The target was a bacterial antibiotic biosynthesis monooxygenase.

Target sequence: MIARTWRGATRARDAEEYLAYLHATGLPGYGATPGNRGVLALRRLEGDRAEFLLVTLWDSLEAIRRFAGDDVERAVFYPEDDRFLVAREERVSHYEVVFRGEGPGS

Starting nanobody, numbered sequentially along the chain: QVQLQESGGGLVQAGGSLRLSCAVSGIALDLLLLYWYRQAPGKQRELVAIINEDGVVYYADSAKGRFTISRDNTKNTVYLQMDNLKPEDTAVYYCNAFYGNRQYWGQGTQVTVSS

The structures and binding effects described here, however plausible, were computed rather than measured.

The first design carried two CDR2 swaps, p.Ile50Val and p.Asn52Tyr. Binder Ile50 had rested against target Tyr21, while Asn52 had touched target Ala24 and hydrogen-bonded to its backbone. Predicted affinity decreased sharply, and no reliable binding mode emerged. Tyrosine may have been too bulky so near the target helix, although valine could also have contributed.

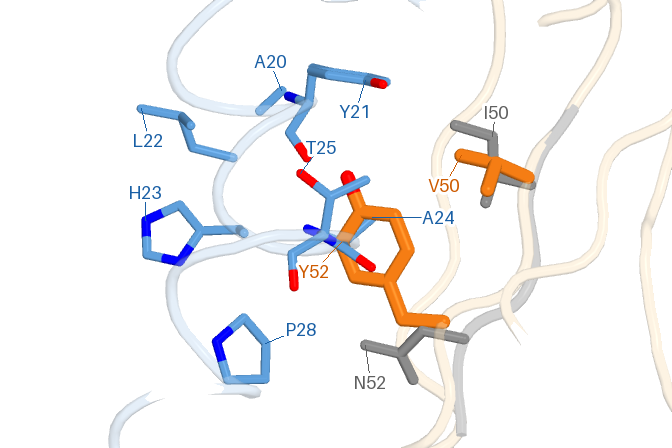
Swaps p.Ile50Val and p.Asn52Tyr overlaid on the parent pose near target Tyr21 and Ala24, with old side chains gray, new ones orange and target residues blue. Here and below, any dashes link polar atoms that lie close in one sampled model; only those that persist from model to model count as bonds in the text.

The next design paired p.Asn52Tyr with p.Tyr35Gly in CDR1, where Tyr35 had hydrogen-bonded to target Tyr21 and lain against Pro79. The modelled interaction became much weaker, with no dependable pose. Glycine left no side chain to make those contacts, but its effect could not be separated from that of the other swap.

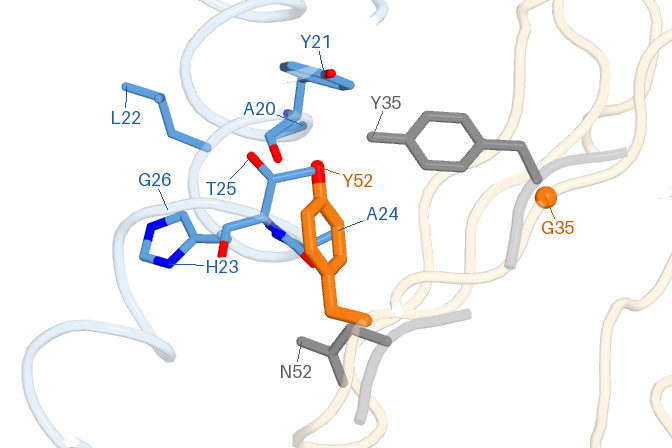
Swaps p.Tyr35Gly and p.Asn52Tyr on the parent pose, near target Tyr21 and Ala24.

Swaps p.Tyr35His and p.Phe98Leu altered two binder rings that met target Pro79; Phe98, in CDR3, had also contacted target Tyr78. This design underperformed in silico and could not be placed with confidence. Aromatic faces stack well on proline, and the smaller replacements probably covered it less fully.

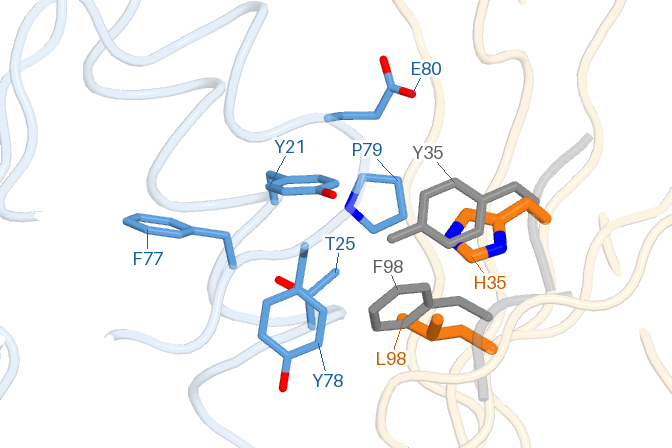
Swaps p.Tyr35His and p.Phe98Leu beside target Tyr21, Tyr78 and Pro79.

Next came p.Leu33Ile and p.Tyr58Phe. In CDR1, Leu33 had touched target Thr25 and Tyr78; in CDR2, Tyr58 had lain across target Glu17, Ala20 and Tyr21, hydrogen-bonding to the glutamate. Predicted affinity increased, and this design became the parent sequence. Both new residues kept the same neighbours, though the hydrogen bond disappeared. The hydroxyl thus seemed dispensable, but the contacts did not explain the gain.

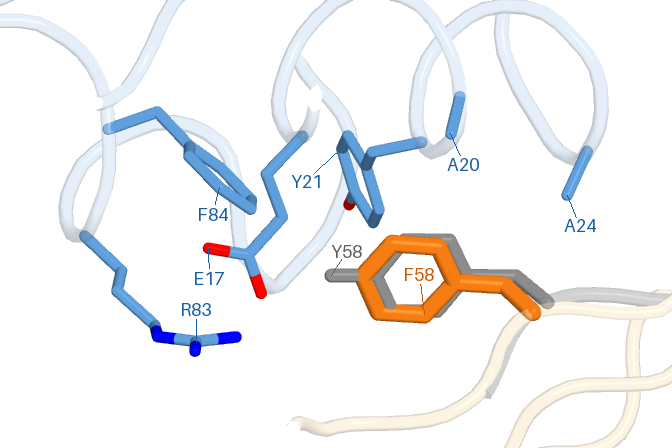
Swap p.Tyr58Phe beside target Glu17, Ala20 and Tyr21.

On that background, p.Ile50Leu changed a neighbour of target Tyr21, and p.Asn101His changed a CDR3 residue that had only grazed target Phe77. The pair was predicted to boost binding and was carried forward. His101 met target Val76 and hydrogen-bonded to the backbone of target Phe67. Leu50 stayed against target Tyr21, which binder Tyr35 now pressed on too. Either the longer reach of histidine or a snugger fit around that tyrosine could have helped.

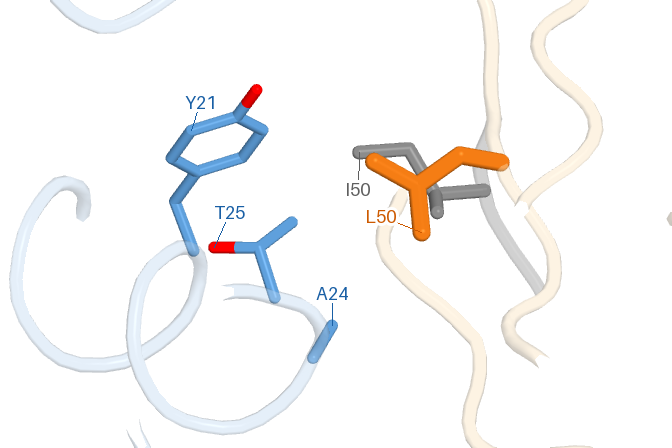
Swap p.Ile50Leu beside target Tyr21, Ala24 and Thr25.

Swaps p.Ile33Phe and p.Phe58Asp replaced the isoleucine touching target Thr25 and Tyr78 and the ring covering target Glu17, Ala20 and Tyr21. The result was expected to be a far weaker binder than the parent sequence, and its pose was uncertain. Aspartate may have been repelled by Glu17, while phenylalanine may have crowded position 33.

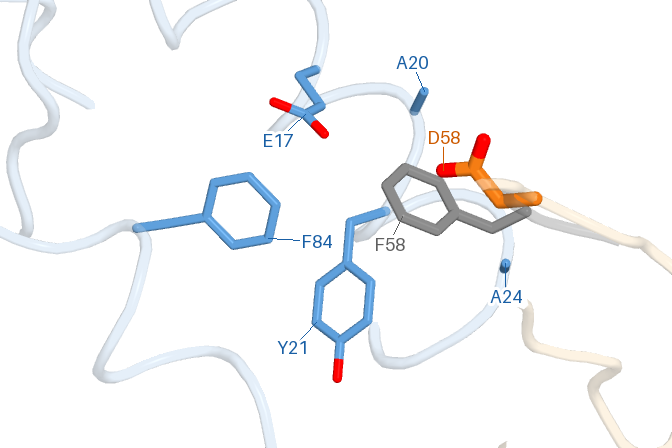
Swap p.Phe58Asp on the parent pose, near target Glu17 and Tyr21.

The same two hydrophobic residues, both in contact with the target helix, underwent p.Ile33Glu and p.Phe58Thr. Predicted affinity fell steeply, and no convincing complex formed. Burying a carboxylate is costly, and threonine was probably too short to stand in for a ring.

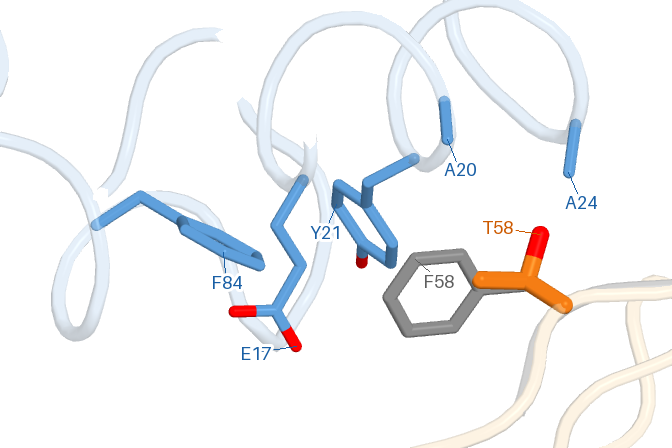
Swap p.Phe58Thr on the parent pose, near target Ala20 and Tyr21.

Another design combined p.Ile33Arg, beside target Thr25 and Tyr78, with p.Asp54Ser in CDR2, where aspartate had just brushed target Pro28. The modelled interaction weakened greatly. Arg33 kept only Tyr78, and Ser54 found no lasting partner. Binder Leu50 gained target Ala24, but binder Tyr35, Asn52 and Phe98 lost their packing against target Tyr21, Ala24 and Tyr78, respectively. The long, charged arginine may have unsettled the central cluster.

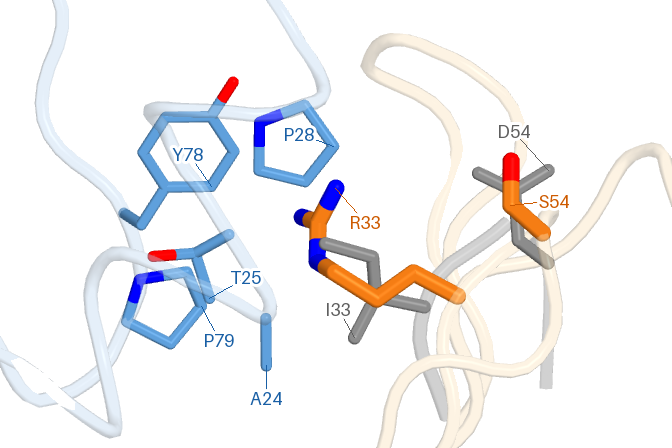
Swaps p.Ile33Arg and p.Asp54Ser beside target Thr25, Pro28 and Tyr78.

Swap p.Tyr35Met removed the ring bridging target Tyr21 and Pro79, while p.Asp54Tyr altered the marginal contact with target Pro28. Together they were predicted to diminish binding. Tyr54 settled against Pro28 and Met35 retained Pro79, but both Met35 and binder Leu50 were out of contact with Tyr21. Those losses, including the hydrogen bond, plausibly outweighed the added contact.

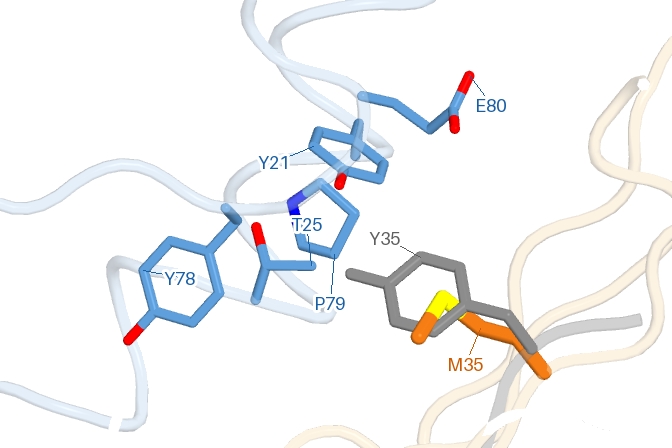
Swap p.Tyr35Met beside target Tyr21 and Pro79.

The reversion p.Ile33Leu, next to target Thr25 and Tyr78, accompanied p.Phe98Glu, at the ring lying on target Tyr78 and Pro79. This design underperformed badly in silico and lacked a trustworthy pose. Since leucine had been accommodated at the start, the likelier cause was a charge placed against a nonpolar stretch of target loop.

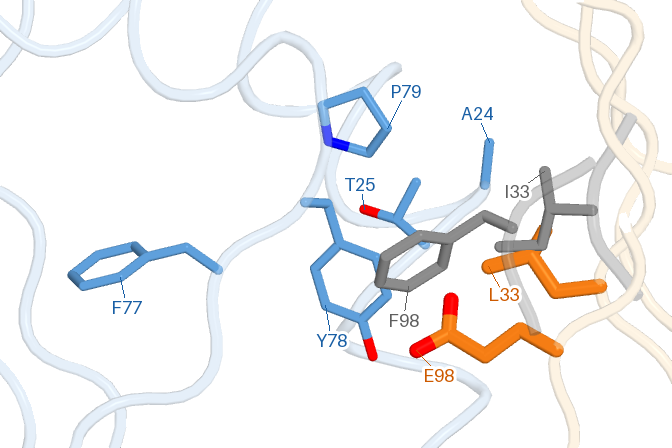
Swaps p.Ile33Leu and p.Phe98Glu beside target Thr25, Tyr78 and Pro79.

Swap p.Asp54Glu lengthened the acid skimming target Pro28, and p.Gln103Val shortened a CDR3 residue resting on target Pro79. Predicted affinity decreased. Each new residue made only glancing contact with its proline, although binder His101 gained target Ala68. Valine probably lacked the reach of glutamine.

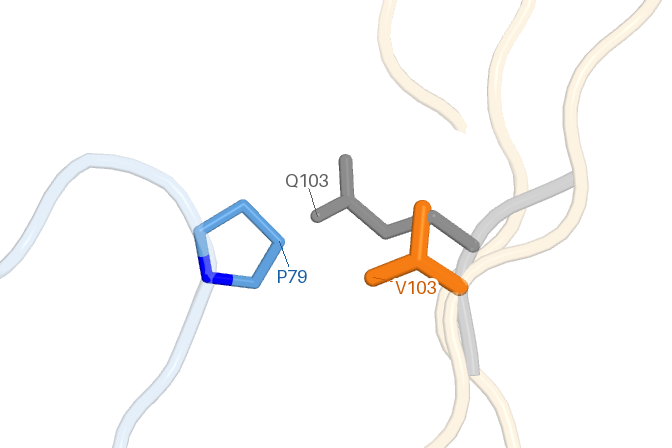
Swap p.Gln103Val beside target Pro79.

Two aromatic partners of target Tyr21 were then exchanged through p.Tyr35Met and p.Phe58Ile. The modelled interaction became far weaker, and the pose shifted. Met35 held only target Pro79, while Ile58 touched target Tyr21 and Ala24 but left Glu17 and Ala20. Binder Asp61 no longer sat near the like-charged Glu17, yet that relief apparently could not offset the loss of both rings.

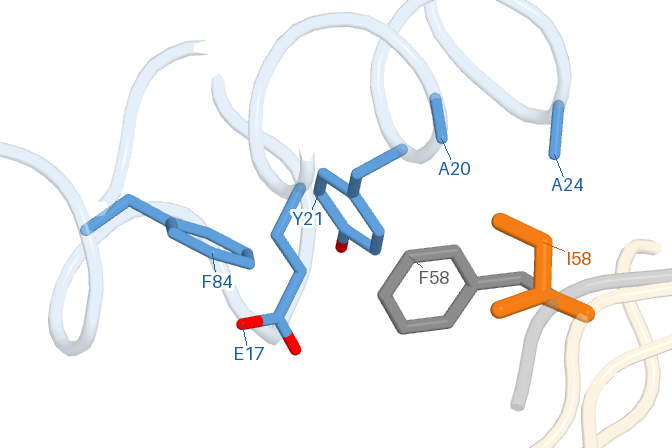
Swap p.Phe58Ile beside target Glu17, Tyr21 and Ala24.

Within CDR3, p.Phe98Val changed the partner of target Tyr78 and Pro79, and p.His101Leu that of target Phe67 and Val76. The design was expected to be a weaker binder. Both replacements preserved their nonpolar contacts, but the hydrogen bond to the Phe67 backbone vanished, and binder Gln103 lost Pro79. A smaller side chain at 98 and a nonpolar one at 101 may have loosened the hold on this loop.

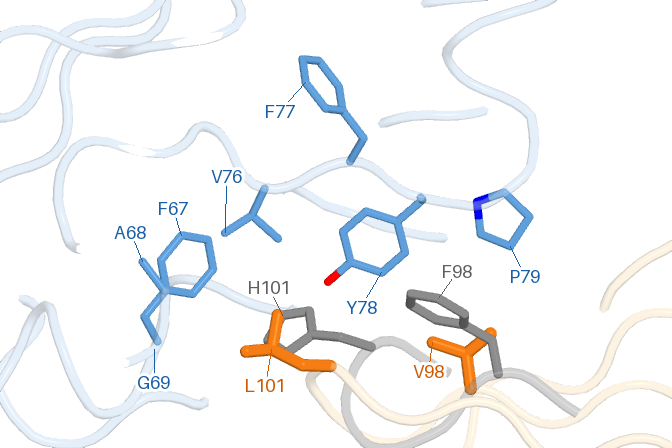
Swaps p.Phe98Val and p.His101Leu beside target Phe67, Val76, Tyr78 and Pro79.

In CDR2, p.Leu50Phe and p.Asn52His introduced rings where leucine had met target Tyr21 and asparagine had bonded to the backbone of target Ala24. Predicted affinity dropped markedly, leaving no credible binding mode. Space against the helix may have been too tight for one or both rings.

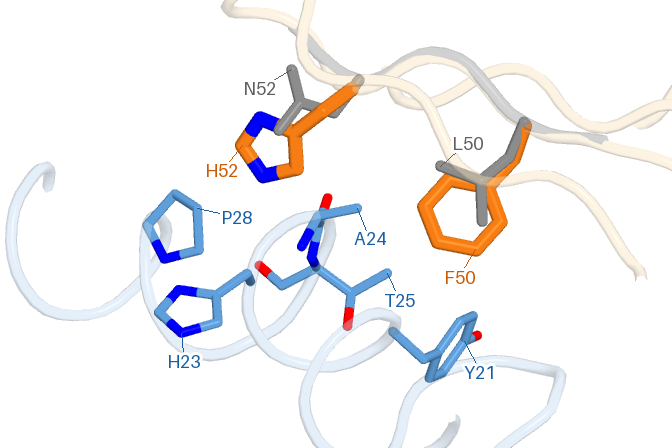
Swaps p.Leu50Phe and p.Asn52His on the parent pose, near target Tyr21 and Ala24.

Swap p.Asn52Pro, again at the partner of target Ala24, was joined by the reversion p.Phe58Tyr, over target Glu17, Ala20 and Tyr21. The combination was predicted to diminish binding greatly, and its placement was unresolved. Tyr58 had been compatible with the starting pose, so suspicion fell mainly on proline, which cannot donate a hydrogen bond and restricts the backbone.

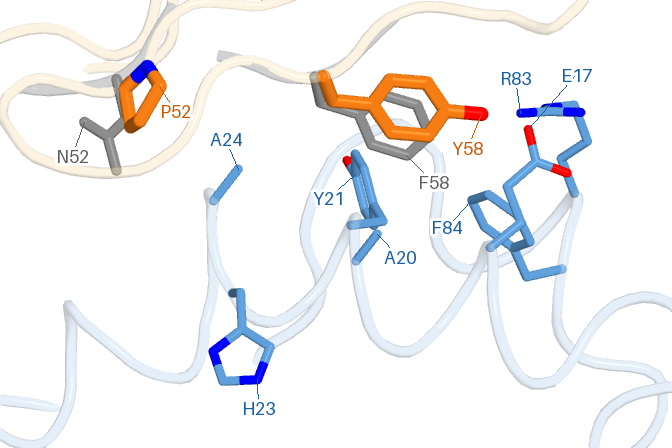
Swaps p.Asn52Pro and p.Phe58Tyr on the parent pose, near target Glu17 and Ala24.

With p.Phe58His and p.Gln103Leu, the ring on target Glu17, Ala20 and Tyr21 became more polar, and the neighbour of target Pro79 less so. The design fell far short of the parent sequence in silico. No reliable pose was available to explain this, though histidine may have suited the helix surface poorly.

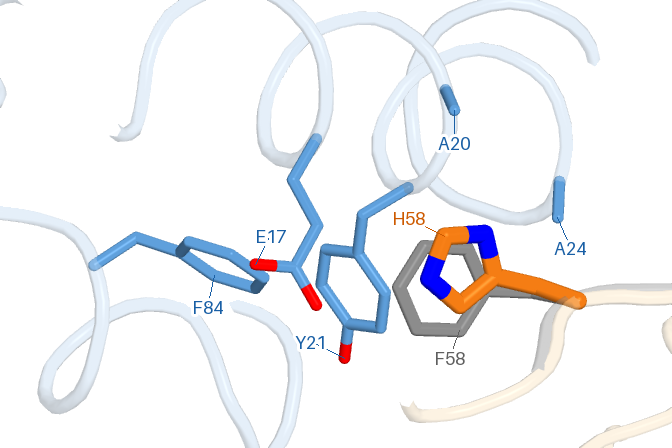
Swap p.Phe58His on the parent pose, near target Glu17, Ala20 and Tyr21.

Swap p.Tyr35Trp enlarged the ring between target Tyr21 and Pro79, while p.Phe98Leu removed the one on target Tyr78 and Pro79. A much weaker modelled interaction resulted. Trp35 contacted Tyr78 and Pro79 but abandoned Tyr21, and Leu98 retained only Tyr78. Binder Ile33 and Gln103 also lost target Thr25 and Pro79, respectively. Redistributing hydrophobic bulk seemingly could not reproduce the original fit.

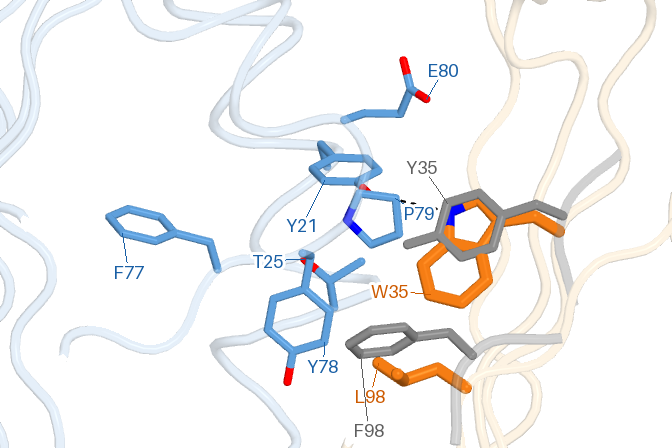
Swaps p.Tyr35Trp and p.Phe98Leu beside target Tyr21, Tyr78 and Pro79.

The same rings flanking target Pro79 then received p.Tyr35Arg and p.Phe98Trp. Predicted affinity decreased severely, with no well-defined complex. A partly buried charge, an oversized indole or both could have been responsible.

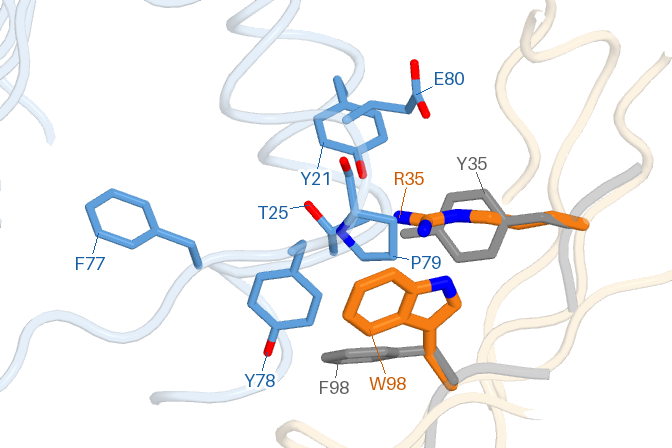
Swaps p.Tyr35Arg and p.Phe98Trp on the parent pose, near target Tyr21, Tyr78 and Pro79.

Swaps p.Asp54Phe and p.Val56Ile altered CDR2, where aspartate had scarcely reached target Pro28 and valine had touched target Ala24. This design outperformed the parent sequence in silico, and both swaps were kept. Phe54 lay against target Pro28 and Ala32, while Ile56 spanned Ala24 and Pro28. Together they probably covered more of the nonpolar helical surface without disturbing the centre of the interface.

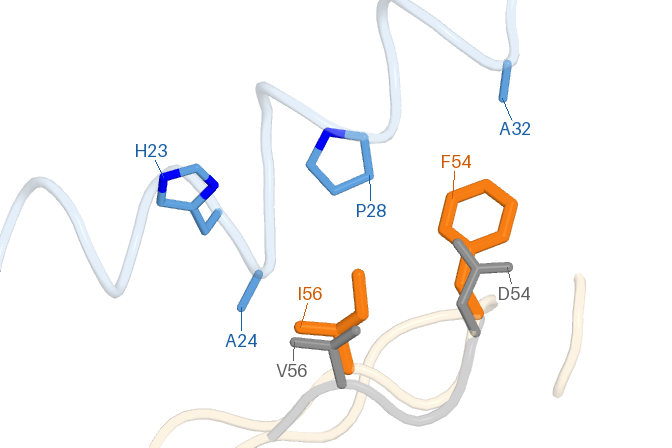
Swaps p.Asp54Phe and p.Val56Ile beside target Ala24, Pro28 and Ala32.

That design was the best overall, combining p.Leu33Ile, p.Ile50Leu, p.Asp54Phe, p.Val56Ile, p.Tyr58Phe and p.Asn101His. It was expected to be a far stronger binder than the starting nanobody, although its interface was modelled with only moderate confidence.

Final sequence: QVQLQESGGGLVQAGGSLRLSCAVSGIALDLLILYWYRQAPGKQRELVALINEFGIVFYADSAKGRFTISRDNTKNTVYLQMDNLKPEDTAVYYCNAFYGHRQYWGQGTQVTVSS

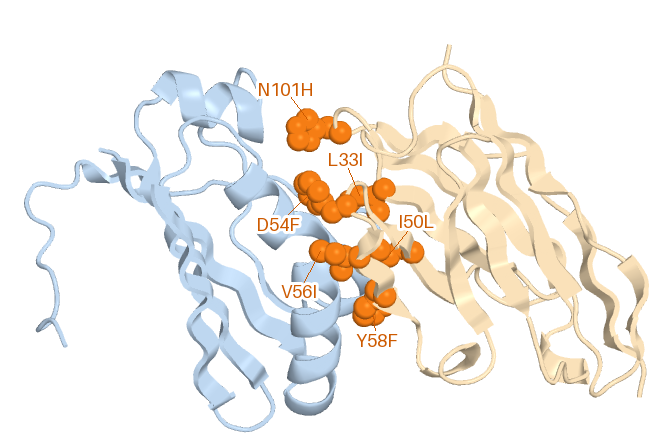
The final complex, with the target pale blue, the binder pale orange and side chains differing from the start as orange spheres.

Overall, the predictions favored a closely fitted, largely hydrophobic binder surface spanning the target helix around Tyr21 and the loop around Tyr78 and Pro79. Its centre comprised a hydrogen-bonding tyrosine at binder position 35, phenylalanines at 58 and 98, medium aliphatic residues at 33 and 50, and a compact hydrogen-bonding asparagine at 52. Around these, the models favored Phe54 and Ile56 over target Pro28, Gln103 against target Pro79, and His101 against target Val76, although the histidine's hydrogen bond was absent from the final model. Framework Tyr37 and Leu47 contacted target Glu80 but were never varied, nor was binder Asp61 near the like-charged target Glu17.

Because swaps came in pairs, preferences at single positions remained inferences. With that caveat, the predictions argued against charges at 33, 35, 58 or 98, rings at 33, 50 or 52, and any tested replacement of Tyr35, Asn52 or Phe98. They favored conservative changes at the centre and added contact at the edges.